# Designing a minibinder against a Chloroflexota methyltransferase

The target is methylated-DNA--protein-cysteine methyltransferase from Chloroflexota.

Target sequence: MTSLMAQWRKKGIEAKEAAGQNDRVIAELDAYFAGDLHEFTVLFDLRGTEFQRRVWELLLNIPYGETRSYRQVASALGRPKASRAVGQAVGTNPVSIIVPCHRVIGSGGGLVGYGGGLHRKQALLELEVESSTRH

Starting binder: MKREFLLELIKFEQNGLIFGDDEEIIEELYKKAKKEFEEVLKSDDFKITEKQKKEAKENLEEYEKSEDKLALFLALLDFFDFVLQ

Predicted starting complex, target first:
């Protein structure tokens, strides 16, 4: 209880507050969990270091139902030896799912590092795979 | 069955993360979570004893005295996480 509240209070999450934006976020999350939405159109003002923001932007480019290794993300940054730093930046993602940190996996295909536990990460990946194969 | 409930819990968590400062949305989230709580109490699909169900109801009633909808919502999410272990 108190740990989750403290975590939410520590994360600097700001959504654009315009008429209809909250409804759009709610509707897109509903559609994502139904397997009907493959790309979020809402964007958040993600605050962090320049390195963190570059990592999060690369995550946004991982297509629905696909995964990348931490090494692949580091190489895409032009910093192929930075897998550990990438992992740290992935772990500081302020808006899970919308910025799809669950799509980054270990080089052996194993699940590592996800807030809320590895079975949450697995459930999200399974949802995406199942929805993709129905098309 | 547990996977579908886990996905619903993840959705509750994400909405809470994004909208935690919005009293109107948190109240709606609490109402939805309480509805799910009642379904969990009626279900045989979760490995919780009648004693644990009674304790969960009593704990929620204690939080309801505060009238803090965010705290109530988070208490329900903690319970859902517990029943999924």
């Amino acid at each position: 209880m108190t740990s989750l509240m403290a975590q939410w209070r520590k994360k600097g999450i700001e959504a654009k507050e315009a008429a209809g934006q909250n409804d759009r976020v709610i509707a897109e999350l509903d559609a994502y969990f139904a397997g009907d939405l493959h790309e979020f159109t809402v964007l958040f003002d993600l605050r962090g270091t320049e390195f963190q923001r570059r990592v999060w932007e690369l995550l946004l480019n991982i297509p629905y139902g696909e995964t990348r290794s931490y090494r692949q993300v580091a190489s895409a940054l032009g910093r192929p030896k930075a897998s550990r730093a990438v992992g740290q930046a992935v772990g500081t993602n302020p808006v899970s799912i919308i910025v799809p940190c669950h799509r980054v996996i270990g080089s052996g295909g194993g699940l590592v590092g996800y807030g809320g536990g590895l079975h949450r990460k697995q459930a999200l990946l399974e949802l995406e795979v199942e929805s993709s194969t129905r098309h | 069955m547990k996977r579908e409930f886990l996905l619903e819990l993840i959705k509750f968590e994400q909405n809470g993360l994004i909208f935690g400062d919005d009293e109107e949305i948190i109240e709606e989230l609490y109402k939805k979570a309480k509805k799910e709580f009642e379904e969990v109490l009626k279900s045989d699909d979760f490995k919780i004893t009648e004693k644990q169900k009674k304790e969960a109801k009593e704990n929620l009633e204690e939080y309801e005295k505060s009238e803090d909808k965010l705290a109530l919502f988070l208490a329900l999410l903690d319970f859902f996480d517990f029943v999924l272990q």

All structures and outcomes here are computed predictions, and none has been confirmed by experiment.

## Along the binder's first helix

The first candidate swaps binder leucine 17 to glycine and tyrosine 63 to isoleucine, and it ranks far lower than the starting design. Leu17 originally rests against the target's Trp8 and Ile13, while Tyr63 has no consistent partner. The new binder cannot be placed with confidence. Glycine removes a hydrophobic side chain and tends to loosen helices, so it is the likelier cause, though the swaps are not separated.

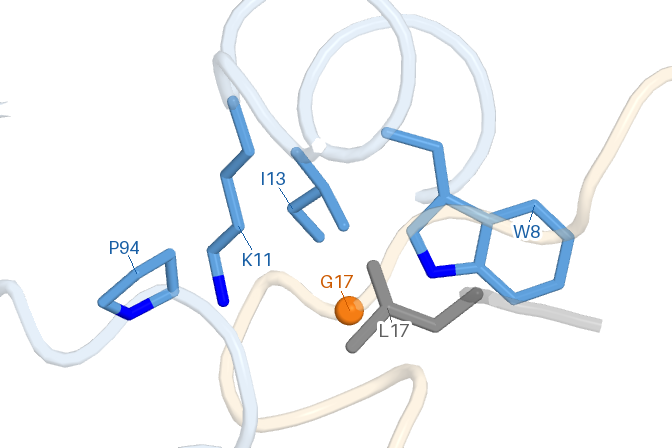
Leucine 17 to glycine, overlaid on the earlier pose, with the old side chain gray, the new residue orange and target Trp8, Lys11, Ile13 and Pro94 blue. Dashes in these pictures mark polar contacts in a single prediction; the text counts only contacts that most of the models share.

Changing lysine 11 to proline and alanine 75 to valine puts the binder far behind in the prediction. Lys11 pairs with the target's Asp30 and leans on its Phe33, whereas Ala75 makes no regular contact. No reliable complex emerges, plausibly because proline both removes the salt bridge and disrupts helix 1.

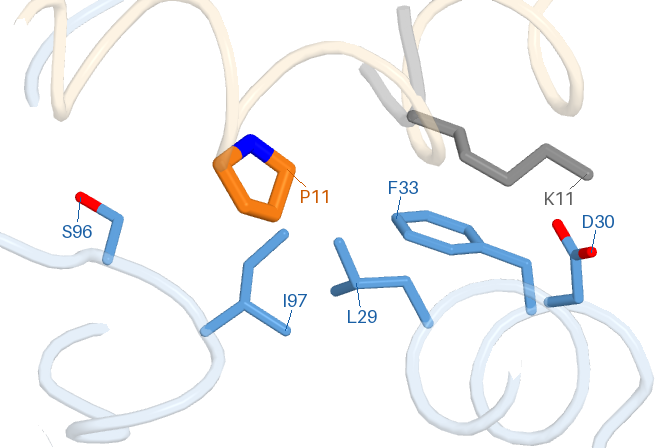
Lysine 11 to proline, overlaid on the earlier pose near target Leu29, Asp30 and Phe33.

With leucine 9 to glutamine and glutamate 13 to valine, the candidate ranks lower. Both original residues meet the target's Arg120, Leu9 faintly and Glu13 through a salt bridge. Gln9 loses touch, and Val13 only grazes target Trp8. The missing charge pair is a likely explanation.

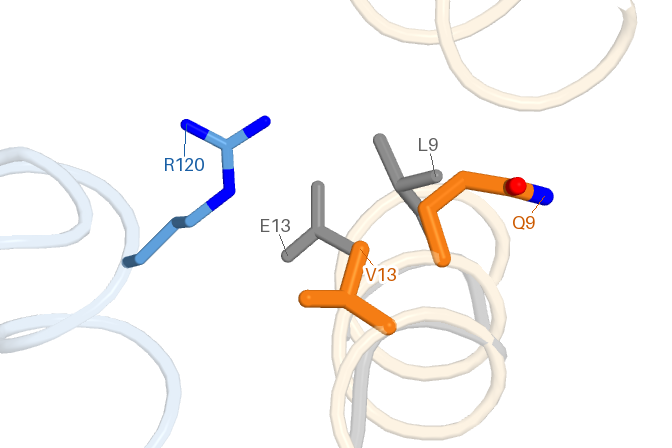
Glutamate 13 to valine and leucine 9 to glutamine, beside target Arg120.

Swapping leucine 7 to phenylalanine, glutamine 14 to glutamate and leucine 17 to glutamate leaves the design far behind. In the starting binder, Leu7 lies against target Phe33 and Ala123, and Gln14 fits against target Leu29 and Ile97 while hydrogen bonding to the Ser96 backbone. The candidate has no dependable placement. Two new negative charges may be costly to bury on this largely nonpolar surface.

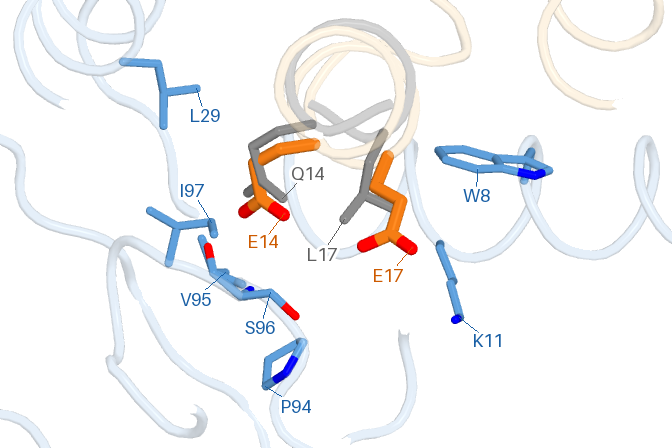
Glutamine 14 to glutamate and leucine 17 to glutamate, near target Trp8, Leu29, Ser96 and Ile97.

A candidate with leucine 7 to isoleucine and leucine 74 to histidine comes out behind. Ile7 keeps target Phe33 and Ala123 and adds Leu127. On helix 4, however, His74 gives up leucine's contacts with target Leu4, Met5 and Trp8, and elsewhere binder Ile18 parts from target Phe44. This points toward the more polar histidine being a poor match for a greasy patch.

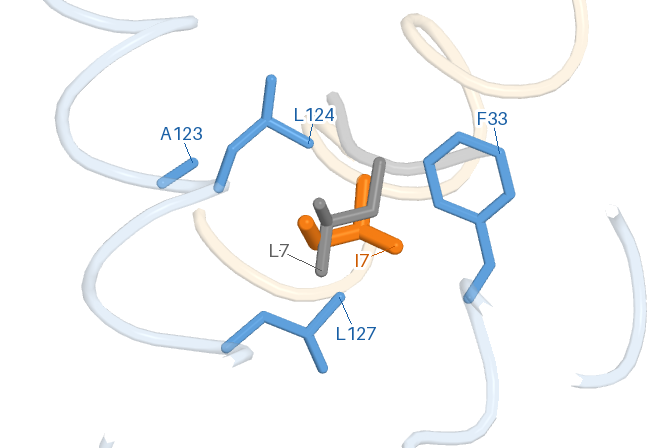
Leucine 7 to isoleucine, with target Phe33, Ala123, Leu124 and Leu127.

Together, glutamate 8 to glutamine, leucine 17 to glutamine and isoleucine 25 to valine rank far lower. Glu8 has no regular partner, and Ile25, on helix 2, touches the target's Asn22. The new arrangement is too uncertain to read, but the result fits a preference for a hydrophobic side chain at binder position 17.

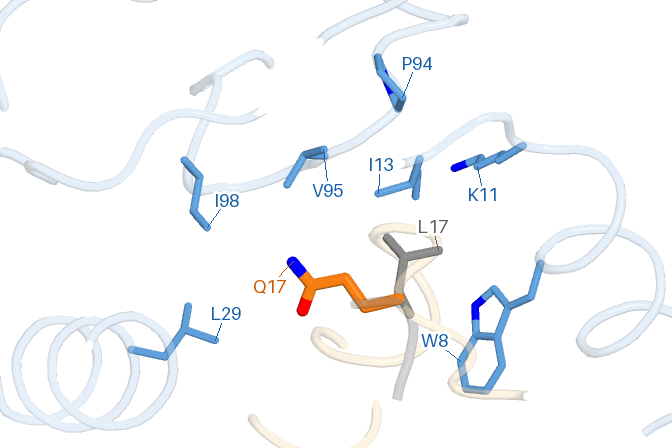
Leucine 17 to glutamine, overlaid on the earlier pose near target Trp8, Ile13 and Val95.

Leucine 6 to tryptophan, lysine 11 to leucine and alanine 75 to leucine give a design that comes out behind. Trp6 retains leucine's contacts with target His119 and Arg120 but loses Ala123. Leu11 meets target Leu29 and Phe33 but cannot form the Asp30 salt bridge. Leu75 reaches target Met1, and other new contacts appear, so added packing apparently does not make up for what is lost.

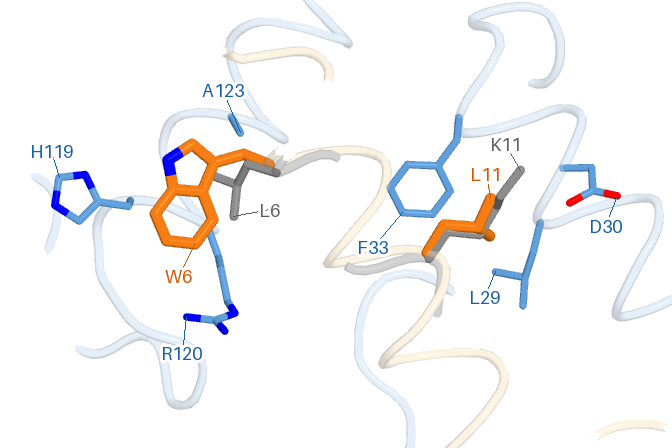
Leucine 6 to tryptophan and lysine 11 to leucine, near target Asp30, Phe33, His119 and Arg120.

## Helix 4 and the target's N-terminal helix

Swapping arginine 3 to lysine and leucine 74 to valine brings the candidate out ahead of the starting design. Lys3, on helix 1, preserves the salt bridges to target Glu126 and Glu130, and Val74 still sits against target Leu4, Met5 and Trp8. With the partners unchanged, the contacts do not explain the gain or show which swap supplies it. Both carry forward in the best design so far.

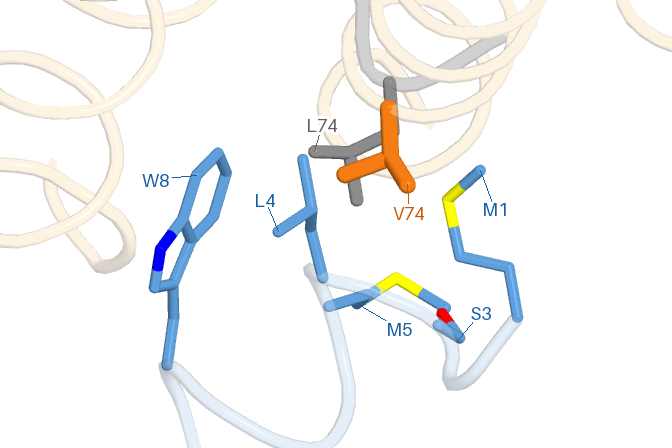
Leucine 74 to valine, beside target Leu4, Met5 and Trp8.

A candidate with glutamate 13 to tryptophan, glycine 16 to tryptophan and valine 74 to lysine ranks far lower than the best design so far. Trp13 touches target Arg120 without the former salt bridge, Trp16 brushes target Met5 instead of Trp8, and Lys74 leaves the hydrophobic patch. The binder shifts, separating its Lys3 from target Glu130 and its Leu70 and Phe73 from target Trp8. Added bulk and misplaced charge could both contribute.

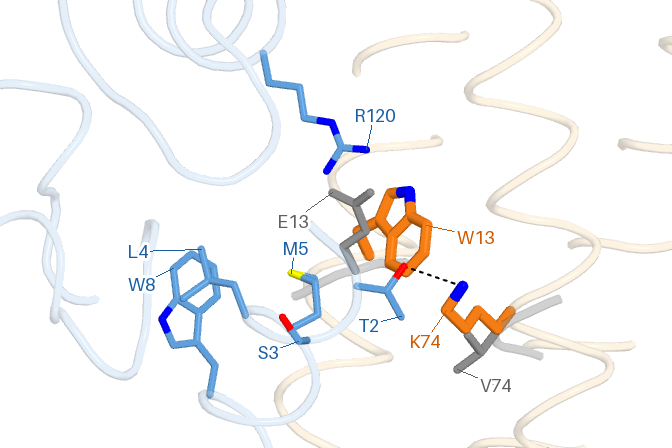
Valine 74 to lysine and glutamate 13 to tryptophan, with target Leu4, Met5, Trp8 and Arg120.

Changing glutamate 58 to lysine, aspartate 68 to glutamate and aspartate 81 to proline lowers the ranking. Position 58 stays clear of the target, while loop residue 68 trades a faint touch on target Met5 for a salt bridge with Arg9. Pro81 forfeits the bridge to target Arg120 and may distort helix 4. Binder Ile18 and Val74 also lose some packing, and these losses seem to outweigh the new contacts.

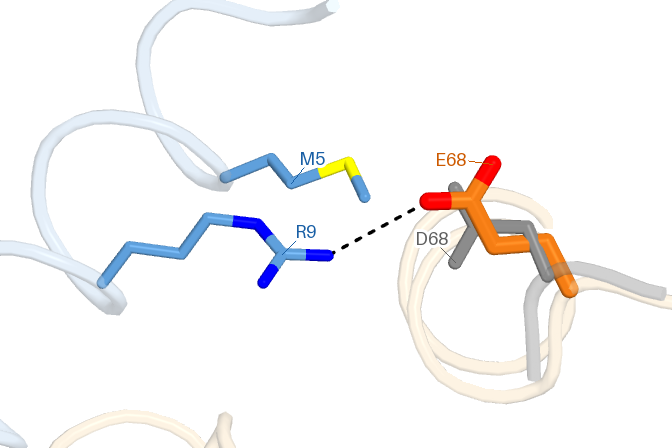
Aspartate 68 to glutamate, near target Met5 and Arg9.

## Around the target's Trp8 and Ile26

With asparagine 15 to leucine and leucine 17 to methionine, the candidate ranks about level, and neither swap is kept. Leu15 settles against target Ile26 and Leu29, which asparagine only skims. Met17 holds target Trp8 but loses Ile13, and binder Leu70 loses target Met5. A gain and a loss may be cancelling out.

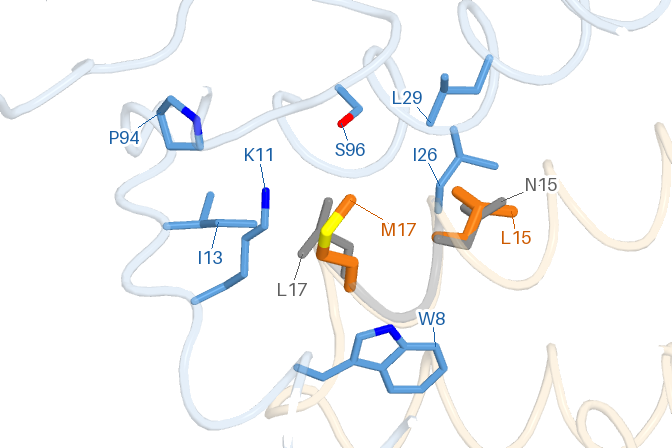
Leucine 17 to methionine and asparagine 15 to leucine, with target Trp8, Ile13, Ile26 and Leu29.

Phenylalanine 19 to leucine, leucine 70 to phenylalanine and phenylalanine 73 to tryptophan together fall far behind in the prediction. Leu19 keeps target Asn22 and Ile26 but no longer reaches Val25. On helix 4, Phe70 moves from target Met5 and Trp8 to Arg9, and Trp73 loses target Trp8 too. The larger rings may not fit around that tryptophan.

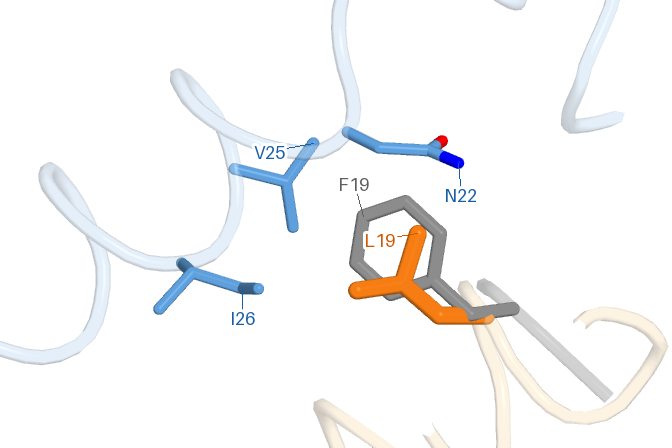
Phenylalanine 19 to leucine, beside target Asn22, Val25 and Ile26.

Swapping isoleucine 25 to glutamine, aspartate 68 to glutamate and alanine 71 to aspartate yields a much lower ranking. Ile25's contact with target Asn22 disappears, as do the light touches of positions 68 and 71 on target Met5. Glu68 forms no salt bridge this time, and binder Phe73 loses target Trp8. Polar replacements at 25 and 71 may disturb the packing that supports the binding face.

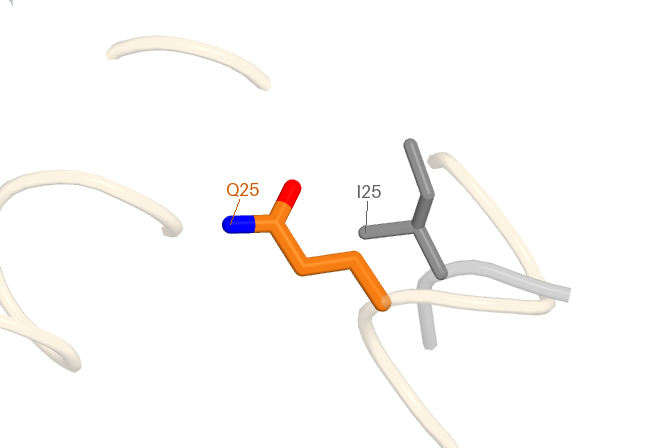
Isoleucine 25 to glutamine, with the old binder overlaid on the new pose and no target residue near enough to draw.

## Helix 1 and the target's C-terminal helix

The candidate carrying leucine 7 to alanine and leucine 70 to lysine comes out far behind. In the best design so far, Leu7 spans target Phe33, Ala123 and Leu127, but alanine scarcely reaches Phe33. Lys70 keeps target Trp8 and loses Met5. Both swaps thin the hydrophobic contact, and either could account for the drop.

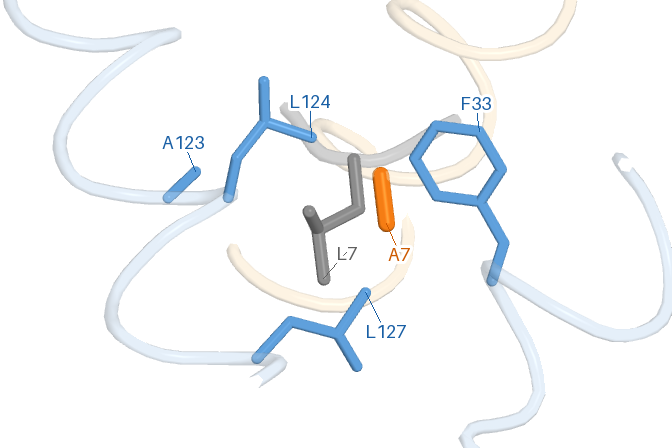
Leucine 7 to alanine, with target Phe33, Ala123, Leu124 and Leu127.

Glutamate 13 to histidine, paired with asparagine 15 to glutamine, ranks far lower. The prediction settles on no trustworthy arrangement. Since Asn15 contributes only marginal contacts, the stronger suspect is the loss of Glu13's negative charge opposite target Arg120.

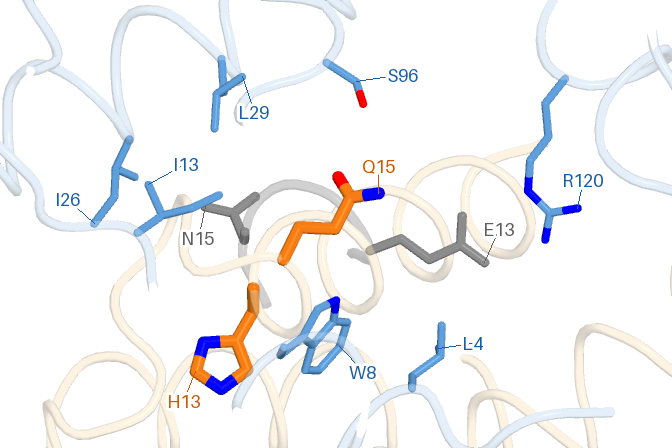
Asparagine 15 to glutamine and glutamate 13 to histidine, overlaid on the earlier pose near target Ile26, Leu29 and Arg120.

Changing leucine 6 to asparagine and asparagine 15 to tyrosine puts the design far behind. Tyr15 lies against target Ile26 and Leu29 and hydrogen bonds to Asp30 and the Ile26 backbone. Asn6, however, abandons target His119 and Ala123, and binder Lys3 loses its bridge to target Glu126. Loosening the start of helix 1 probably costs more than tyrosine can return.

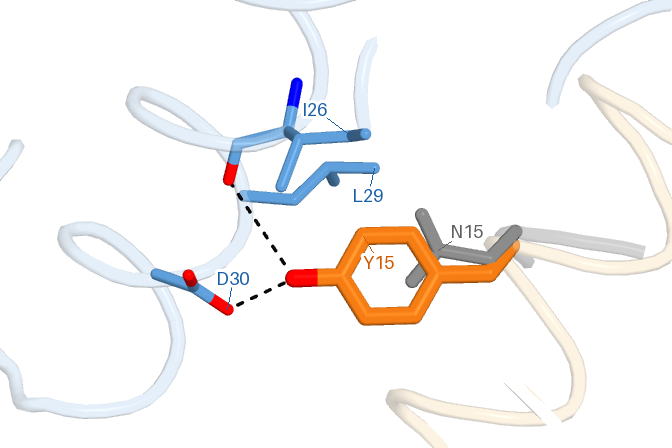
Asparagine 15 to tyrosine, beside target Ile26, Leu29 and Asp30.

## Where helix 1 meets its loop

With asparagine 15 to leucine, glycine 20 to phenylalanine and aspartate 22 to asparagine, the candidate ranks higher. Leu15 again covers target Ile26 and Leu29. In the loop, Phe20 reaches target Trp8, Arg9 and Gly12, where glycine has no lasting contact, and binder residue 22 still only brushes the target's Asn22. The added nonpolar contact plausibly explains the gain, although no swap is tested alone. All three join the best design so far.

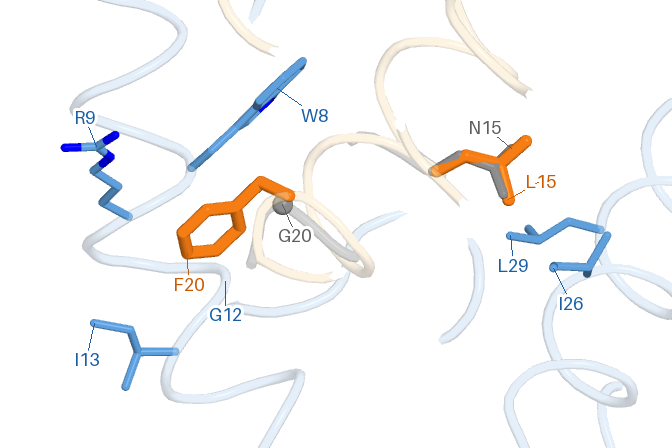
Glycine 20 to phenylalanine and asparagine 15 to leucine, with target Trp8, Arg9, Gly12, Ile26 and Leu29.

Swapping leucine 17 to threonine and isoleucine 18 to tryptophan leaves the candidate behind that design. Leu17's packing against target Trp8 and Lys11 gives way to a hydrogen bond with Trp8 and a contact with Ile13. Trp18 keeps target Val25, loses Phe44 and spreads over Ile13, Ala15, Val42, Val95 and Ile98. The broader footprint may not compensate for losing leucine, or the ring may crowd the site.

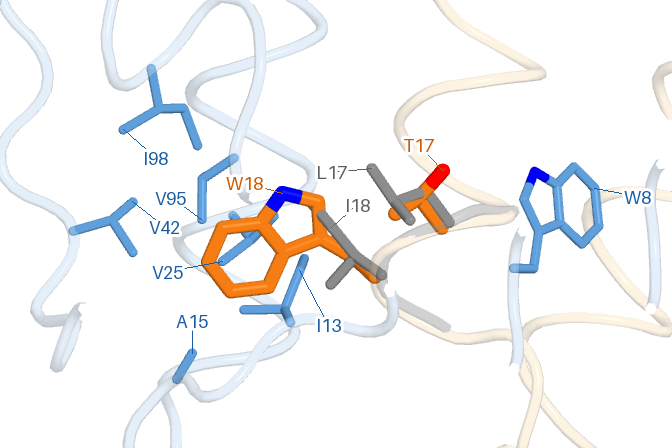
Isoleucine 18 to tryptophan and leucine 17 to threonine, near target Trp8, Ile13, Val25 and Ile98.

## The whole interface

The best design overall combines arginine 3 to lysine, asparagine 15 to leucine, glycine 20 to phenylalanine, aspartate 22 to asparagine and leucine 74 to valine. It ranks far higher than the start, and its interface is predicted with confidence.

Final binder: MKKEFLLELIKFEQLGLIFFDNEEIIEELYKKAKKEFEEVLKSDDFKITEKQKKEAKENLEEYEKSEDKLALFVALLDFFDFVLQ

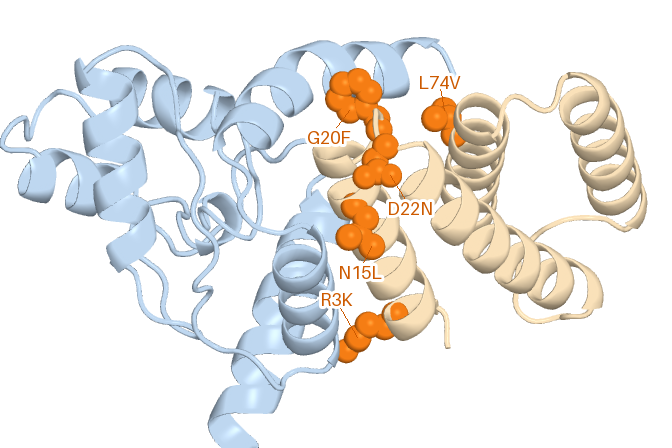
The final complex, with the target pale blue, the binder pale orange and the side chains that differ from the start as orange spheres.

The predictions favor an intact helix 1 with a hydrophobic face. Binder Leu6, Leu7 and Ile10 cover the region around target Phe33 and Ala123, while Leu15, Ile18 and Phe19 cover target Val25, Ile26 and Leu29. The target's Trp8 is best surrounded by nonpolar side chains, here binder Leu17, Phe20, Leu70, Phe73, Val74 and Leu77.

They also favor matching charges around this core: a positive residue at binder position 3 for target Glu126 and Glu130, lysine at 11 for target Asp30, and acids at 13 and 81 for target Arg120. Neutral Gln14 supplies a hydrogen bond to the target's Ser96 backbone.

Candidates rank lower when they put proline in a contacting helix, shrink Leu7 to alanine, place glycine or a polar residue at 17, make position 6 or 74 polar, or enlarge 70 and 73. Because the swaps come in groups, these lessons are inferences, but new contacts repeatedly fail to offset the loss of established packing and salt bridges.